User: My target is a phage tail protein from Pseudomonadota, possibly just one domain of it.

Target sequence: MDIYHYHPDSGEFIGVSIADPSPLEPGTYLIPAFATSAPPPEPELGKIAAWVGGAWRLDPAPAPQPPIEPPEPTEPTEEEIIAELAAAVQSHLDTAARAVGYDSIASAVTYAEEPAVAKFQAEGRTFRAWRSLVWEACYQIMADVQSNARPIPSAAELIAELPALVLP

Starting minibinder: DERRRRRERFKEFKEKLKKLLEKRGGELSKEEMRKLMNKLELLMIFLKKGVIDEEQVKDRLEKLKKQFKLTDDETKEVIEIFEEEAAR

Computed backbone of the complex, before any changes:
Amino acid sequence: MDIYHYHPDSGEFIGVSIADPSPLEPGTYLIPAFATSAPPPEPELGKIAAWVGGAWRLDPAPAPQPPIEPPEPTEPTEEEIIAELAAAVQSHLDTAARAVGYDSIASAVTYAEEPAVAKFQAEGRTFRAWRSLVWEACYQIMADVQSNARPIPSAAELIAELPALVLP
Amino acid sequence: DERRRRRERFKEFKEKLKKLLEKRGGELSKEEMRKLMNKLELLMIFLKKGVIDEEQVKDRLEKLKKQFKLTDDETKEVIEIFEEEAAR
Repeated sequence: MDIYHYHPDSGEFIGVSIADPSPLEPGTYLIPAFATSAPPPEPELGKIAAWVGGAWRLDPAPAPQPPIEPPEPTEPTEEEIIAELAAAVQSHLDTAARAVGYDSIASAVTYAEEPAVAKFQAEGRTFRAWRSLVWEACYQIMADVQSNARPIPSAAELIAELPALVLP
Repeated sequence: DERRRRRERFKEFKEKLKKLLEKRGGELSKEEMRKLMNKLELLMIFLKKGVIDEEQVKDRLEKLKKQFKLTDDETKEVIEIFEEEAAR
């Protein structure tokens, strides 16, 4: 059953959705707050539909205002979600490097071509290789998300799929 | 406000890449174009978050060059767009 949503304050029509059937009363539907089963009237140029006193009414559109910038989205975009996952992966890399005594994964990797202390060079090469393997895994997973081959993972799910660090 | 600025910068980055790749005169199908754009966008997101460095980006771009049969000049322009955006 189609239901028609209206703004709680203004009454303005904002969209349509499908009501859920009532599990308690067969043949009835659950209608959420600020929605009605009555469809709005046919649109008219210069008018808006508003739910007032239990009925739709066509009101004159509001007086012209200075151009209103589109509101910023309140929910994150896919790119922002992926960026937060990438930030979680970066934190995971840094945590592993810090657990061994480096300031960051970037710092650990700087030792990969420094032969003066063999232990540091071996660790640096290990961290450099591990970072590359982690990135390859992330790249493939996010590419599959973007192609709709899989759902976007949580940060914990993503990290659990990454290659493990194996220290020398 | 900072979130809005980041969205605008990334939108500019995507438009620069799209314009560059559209110059190919239809050598990429619409599906190939979407796939390449998605891969390039993902690379920039990971670069900005520090998961990869610029050398890893260049390595991946060489693979994408072969996969999508980009010219040396096109690949160089893509790298320049990446470097410009990474500096912002």

What is the site like?

Advisor: Target helices present a hydrophobic patch, including I82, A86, W135, C138, Y139 and M142, beside an acidic stretch carrying E69, E72, E79 and E80. All structures and binding outcomes here are computed predictions, not measurements.

User: Does R3E with R4Y leave the binder's affinity intact?

Advisor: No, predicted affinity drops sharply. In the baseline, the best design so far, these first-helix arginines form salt bridges with target E80 and E69, respectively. The mutant has no reliable pose, plausibly because it loses both positive charges and brings an acid toward acids.

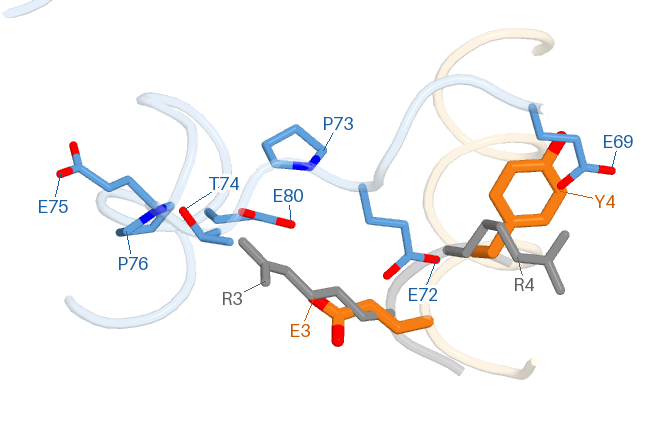
R3E and R4Y overlaid on the baseline pose, with old side chains gray, new ones orange, and target residues, including E69 and E80, blue. Only one of the repeated predictions is pictured each time, with dashes for its possible hydrogen bonds; the text counts only contacts that most of the models share.

User: Is F46W harmful or helpful to the complex?

Advisor: Very harmful, by prediction. F46, in the binder's second helix, nestles against target A86, W135, C138 and M142. Tryptophan may be too bulky there, though its placement is uncertain.

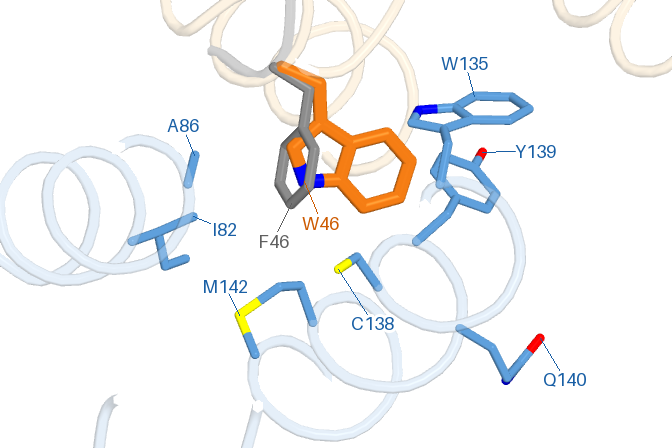
F46W overlaid on the baseline pose, near target A86, W135, C138 and M142.

User: How would you classify F46E with I52V?

Advisor: As strongly affinity-reducing in the model, with no convincing complex. Binder F46 and loop residue I52 both originally touch target W135. Burying a charge at 46 is the likelier problem, but the shorter valine could contribute.

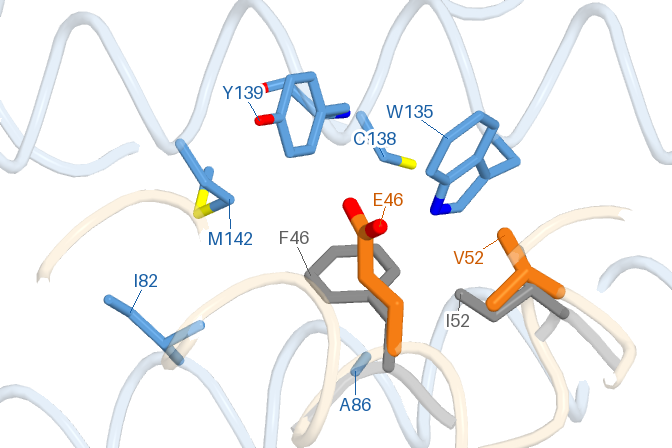
F46E and I52V overlaid on the baseline pose, near target W135 and M142.

User: Does K39Q with L64K hurt or help?

Advisor: It hurts predicted binding badly. Binder K39, in the second helix, rests on target Y139, which L64 in the third only grazes. No clear pose emerges, and these contacts hardly explain so large a loss.

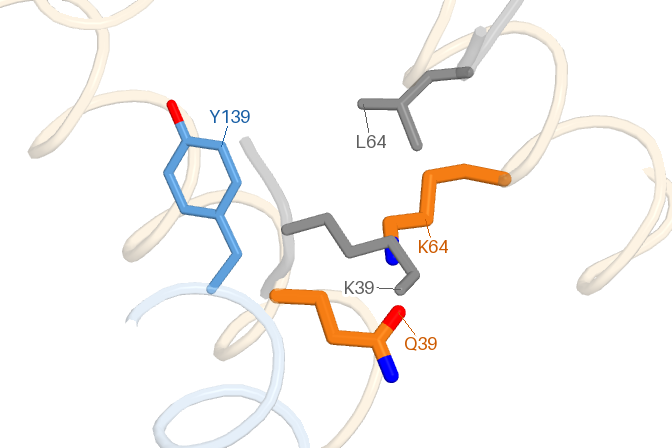
K39Q and L64K beside target Y139.

User: Does F10K with K49Y gain or lose affinity?

Advisor: It is expected to lose a great deal. Binder F10 lies against target E79, and K49 against A83, A86 and A87. The mutant cannot be placed reliably; losing one ring's packing or crowding the alanines with another could be responsible.

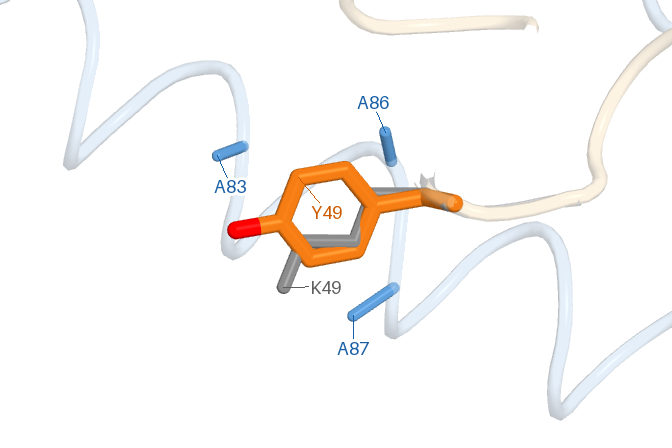
K49Y overlaid on the baseline pose, near target A83, A86 and A87.

User: What outcome is expected for R3V with V51M?

Advisor: Likely comparable to the baseline, which stays. Binder V3 gives up the salt bridge to target E80. In the binder's loop, V51 touches target A86, V89 and Q90, with a backbone hydrogen bond to Q90; M51 keeps V89 and reaches W135 instead. Binder K39 and F46 add interactions with target Y139, while D53 loses its bridge to target R131. Gains and losses may cancel.

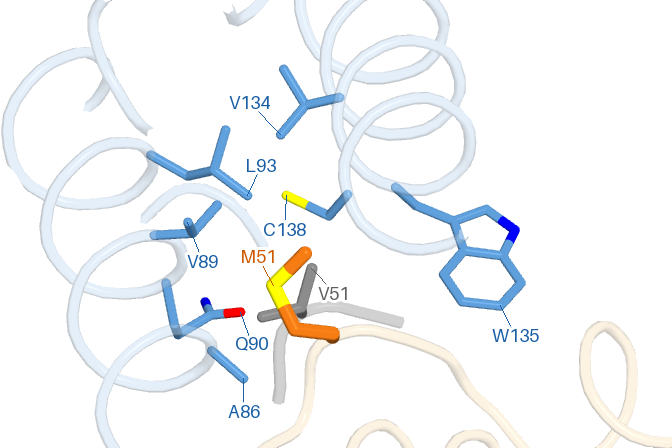
V51M among target A86, V89, Q90 and W135.

User: Does affinity survive K39I with K49I?

Advisor: No, modelled affinity falls steeply, leaving the pose unresolved. The binder's lysines lie along target Y139 and the alanine patch, respectively. Branched isoleucine may follow those surfaces less easily than flexible lysine.

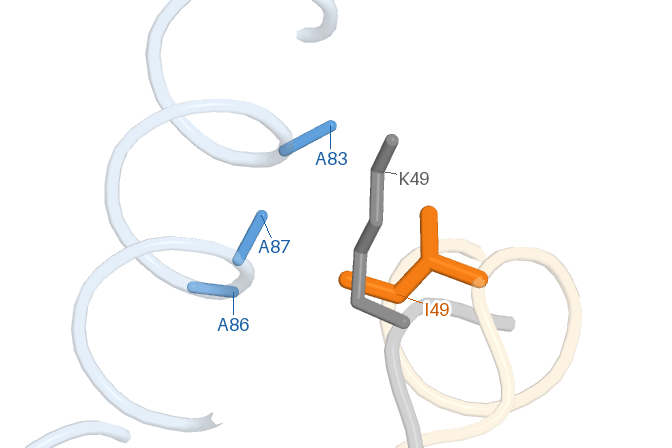
K49I beside target A83, A86 and A87.

User: Is K39M with L42F harmful or helpful?

Advisor: Helpful to predicted binding, and this becomes the baseline. On the binder's second helix, M39 keeps target Y139 and adds A143, while F42 keeps I82 and M142 but leaves Y139. Binder N38 gains a hydrogen bond to target Q146, though R7 loses its bridge to E80. The extra nonpolar surface probably suits the patch, but neither substitution can take sole credit.

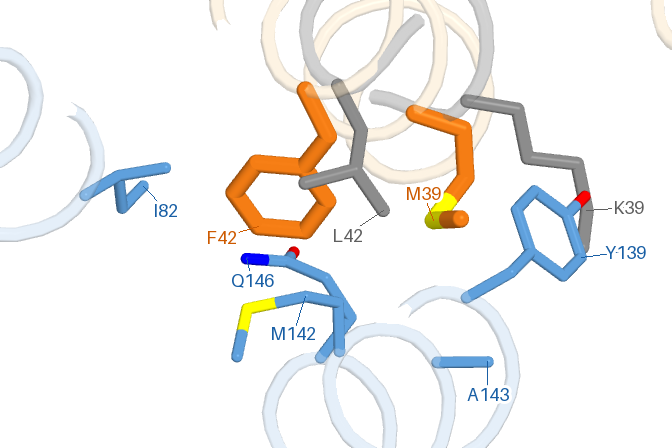
K39M and L42F with target I82, Y139, M142 and A143.

User: Classify F42Q as affinity-enhancing, affinity-reducing or neutral.

Advisor: Strongly affinity-reducing, by prediction. The binder's ring sits against target I82 and M142, and glutamine yields no dependable pose. This lone substitution suggests that position 42 needs a hydrophobic side chain.

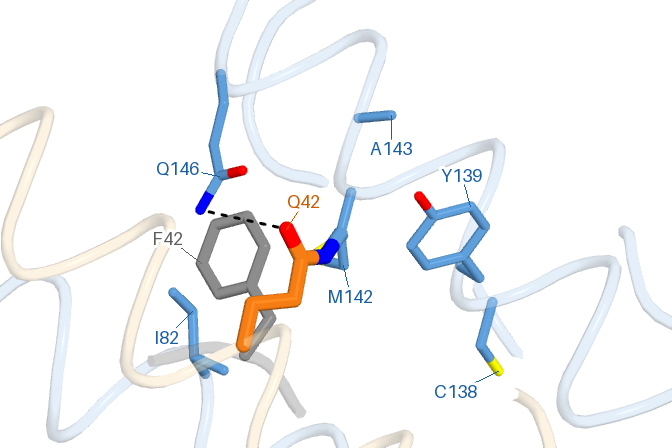
F42Q near target I82, Y139 and M142.

User: Say whether K14H with E41S hurts or helps.

Advisor: It greatly hurts computed binding. Target E79 forms a salt bridge with binder K14 and sits near the like-charged binder E41. Serine should ease that repulsion, but shorter, mostly neutral histidine probably forfeits the bridge. The mutant's geometry is uncertain.

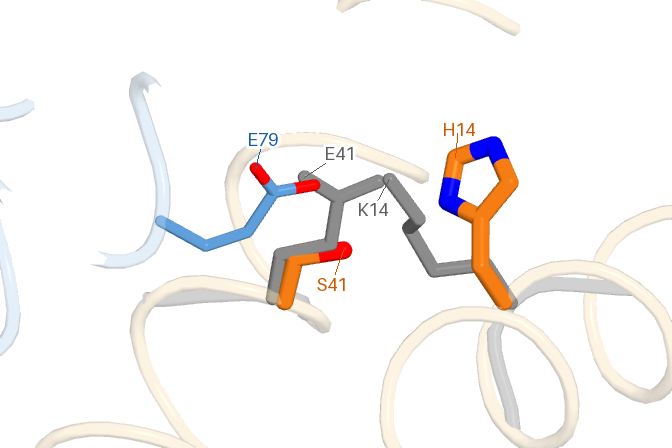
K14H and E41S overlaid on the baseline pose, near target E79.

User: Does R60S gain or lose affinity?

Advisor: It gains a great deal of predicted affinity and becomes the baseline. R60, in the binder's third helix, bridges to target E136 and touches Y139. Serine keeps Y139 and trades the bridge for a hydrogen bond to W135. Binder K35, M39 and K63 gain contacts with target Q146, M142 and Y139, respectively, suggesting that a smaller residue lets the helices settle closer.

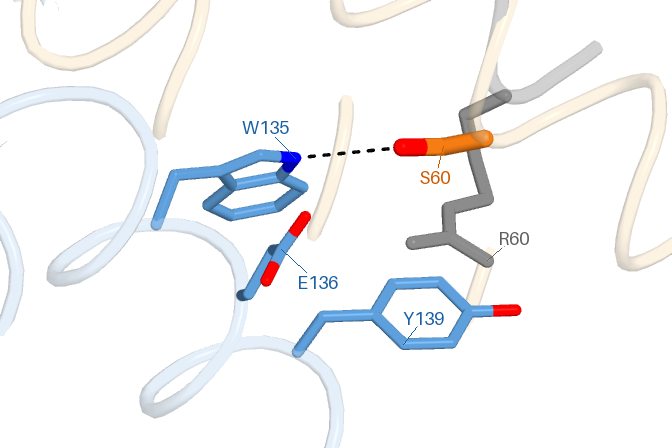
R60S with target W135, E136 and Y139.

User: What do you expect from K35Y with F46Y?

Advisor: Binding is likely much impaired, with no trustworthy pose. Binder K35 touches target Q146, while F46 sits among I82, A86, W135 and C138. Burying a hydroxyl at 46 may be costly, although K35Y could also matter.

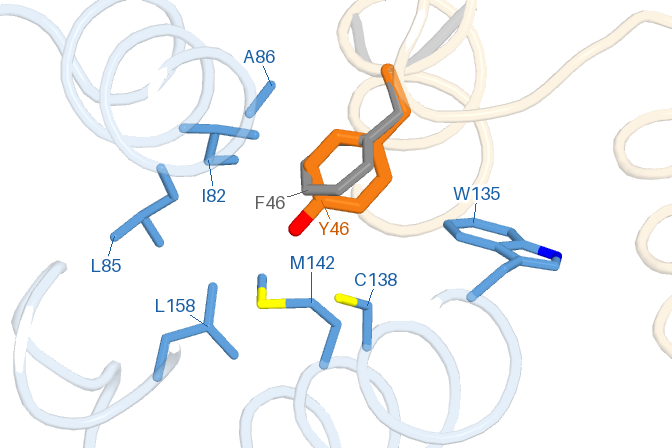
F46Y overlaid on the baseline pose, near target I82, A86, W135 and C138.

User: Does M39Y with F42K leave affinity intact?

Advisor: No, predicted affinity plunges. Binder M39 now spans target Y139, M142, A143 and Q146, and F42 meets W135, C138, Y139 and M142. The new contacts are unknown, but lysine at 42 plausibly suits this greasy surface no better than glutamine, and tyrosine may crowd it.

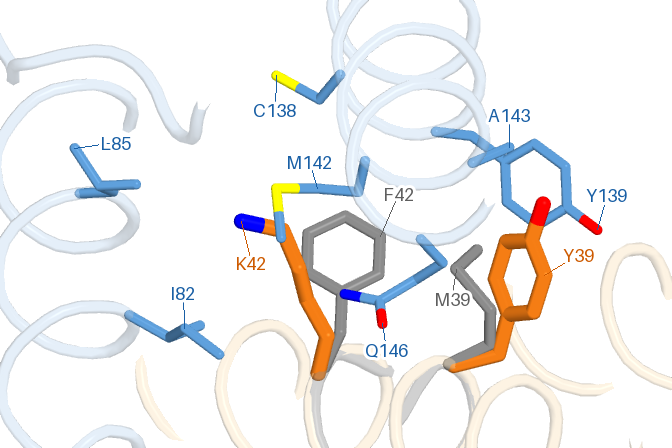
M39Y and F42K overlaid on the baseline pose, near target Y139 and M142.

User: Is K49A with I52P harmful or helpful?

Advisor: Helpful in the model, and both carry forward. Binder A49 keeps target A86 but releases A83, and P52 retains isoleucine's contact with W135. Binder G50 gains a backbone hydrogen bond to target R131, and F46 reaches target L85. Proline may stiffen the loop usefully, but its effect cannot be separated from alanine's.

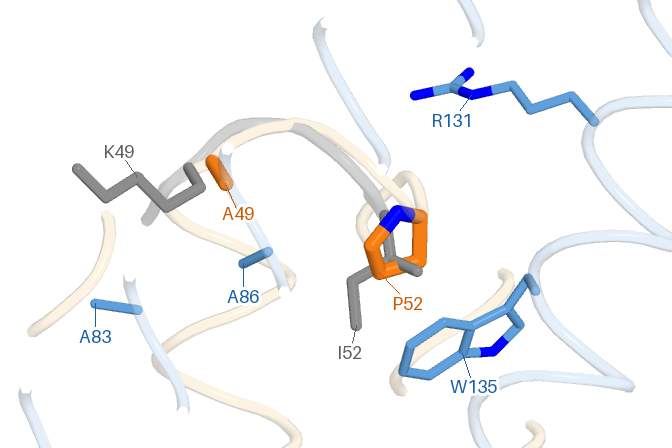
K49A and I52P with target A83, A86, R131 and W135.

User: How does R7K with S60W classify?

Advisor: As strongly affinity-reducing, by prediction. Binder R7 bridges to target E72 and touches P73, whereas K7 holds no lasting contact, and neighboring R3 and R4 lose interactions too. Binder W60 lies against target W135 and Y139, but hydrogen-bonds to E136 instead of W135. A loosened first helix, renewed bulk at 60, or both may explain the loss.

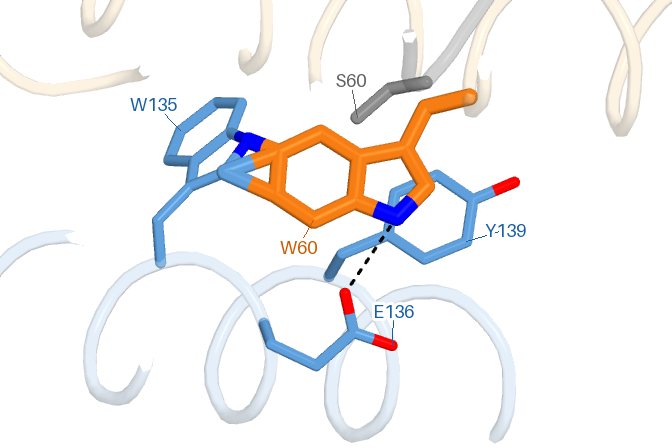
S60W with target W135, E136 and Y139.

User: Does R3E with F42L hurt or help?

Advisor: It hurts modelled binding. Binder R3 bridges to target E72 and E80 and hydrogen-bonds to the P73 and E75 backbones; glutamate, probably repelled, makes no stable contact. Binder R4 and R7 also lose their bridges. L42 touches target I82 and M142, giving up phenylalanine's W135, C138 and Y139. Either substitution could contribute.

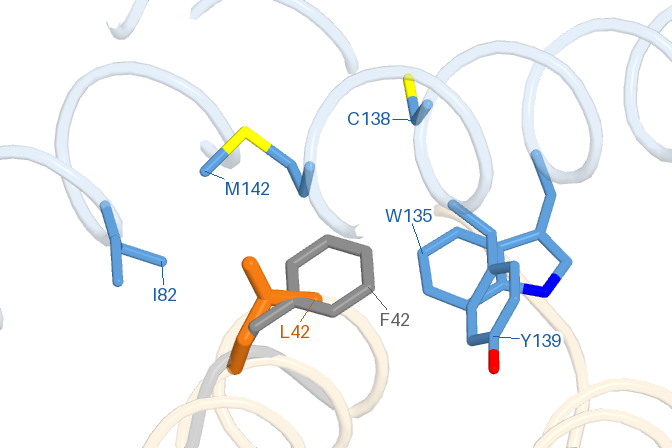
F42L among target I82, W135, C138, Y139 and M142.

User: Which design is best overall?

Advisor: The one carrying K39M, L42F, K49A, I52P and R60S. It has a confidently modelled interface and is predicted to bind far better than the start.

Final sequence: DERRRRRERFKEFKEKLKKLLEKRGGELSKEEMRKLMNMLEFLMIFLKAGVPDEEQVKDSLEKLKKQFKLTDDETKEVIEIFEEEAAR

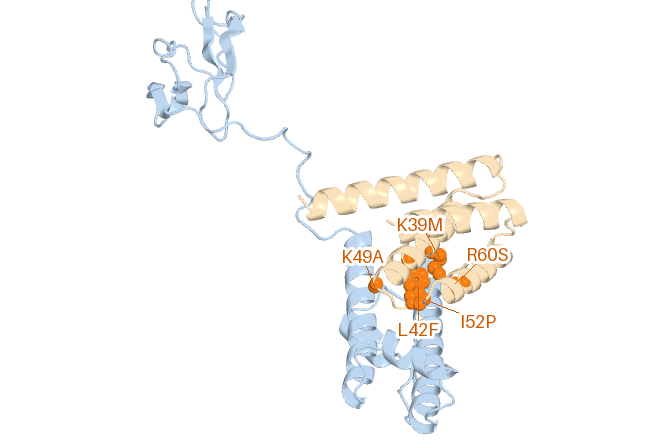
The whole final complex, with the target pale blue, the binder pale orange and substituted side chains as orange spheres.

User: What does this target want from a binder?

Advisor: The predictions favor a hydrophobic second helix, with M39, F42, L43, I45 and F46 covering the target patch around I82, W135, Y139 and M142. Around it, they favor a small hydrogen-bonding serine at binder position 60, and A49 paired with P52, with the intervening backbone bonding to target Q90 and R131. Binder R3, R4, R7 and K14 supply positive charge for the acidic stretch, although valine at 3 is tolerated alongside V51M.

They argue against polar residues at binder position 42 and against replacing F46, even with another aromatic. Less certainly, since the evidence comes from paired substitutions, they disfavor an acid at 3 and the loss of K14. Bulk at 60 also looks best avoided, even when it offers a salt bridge.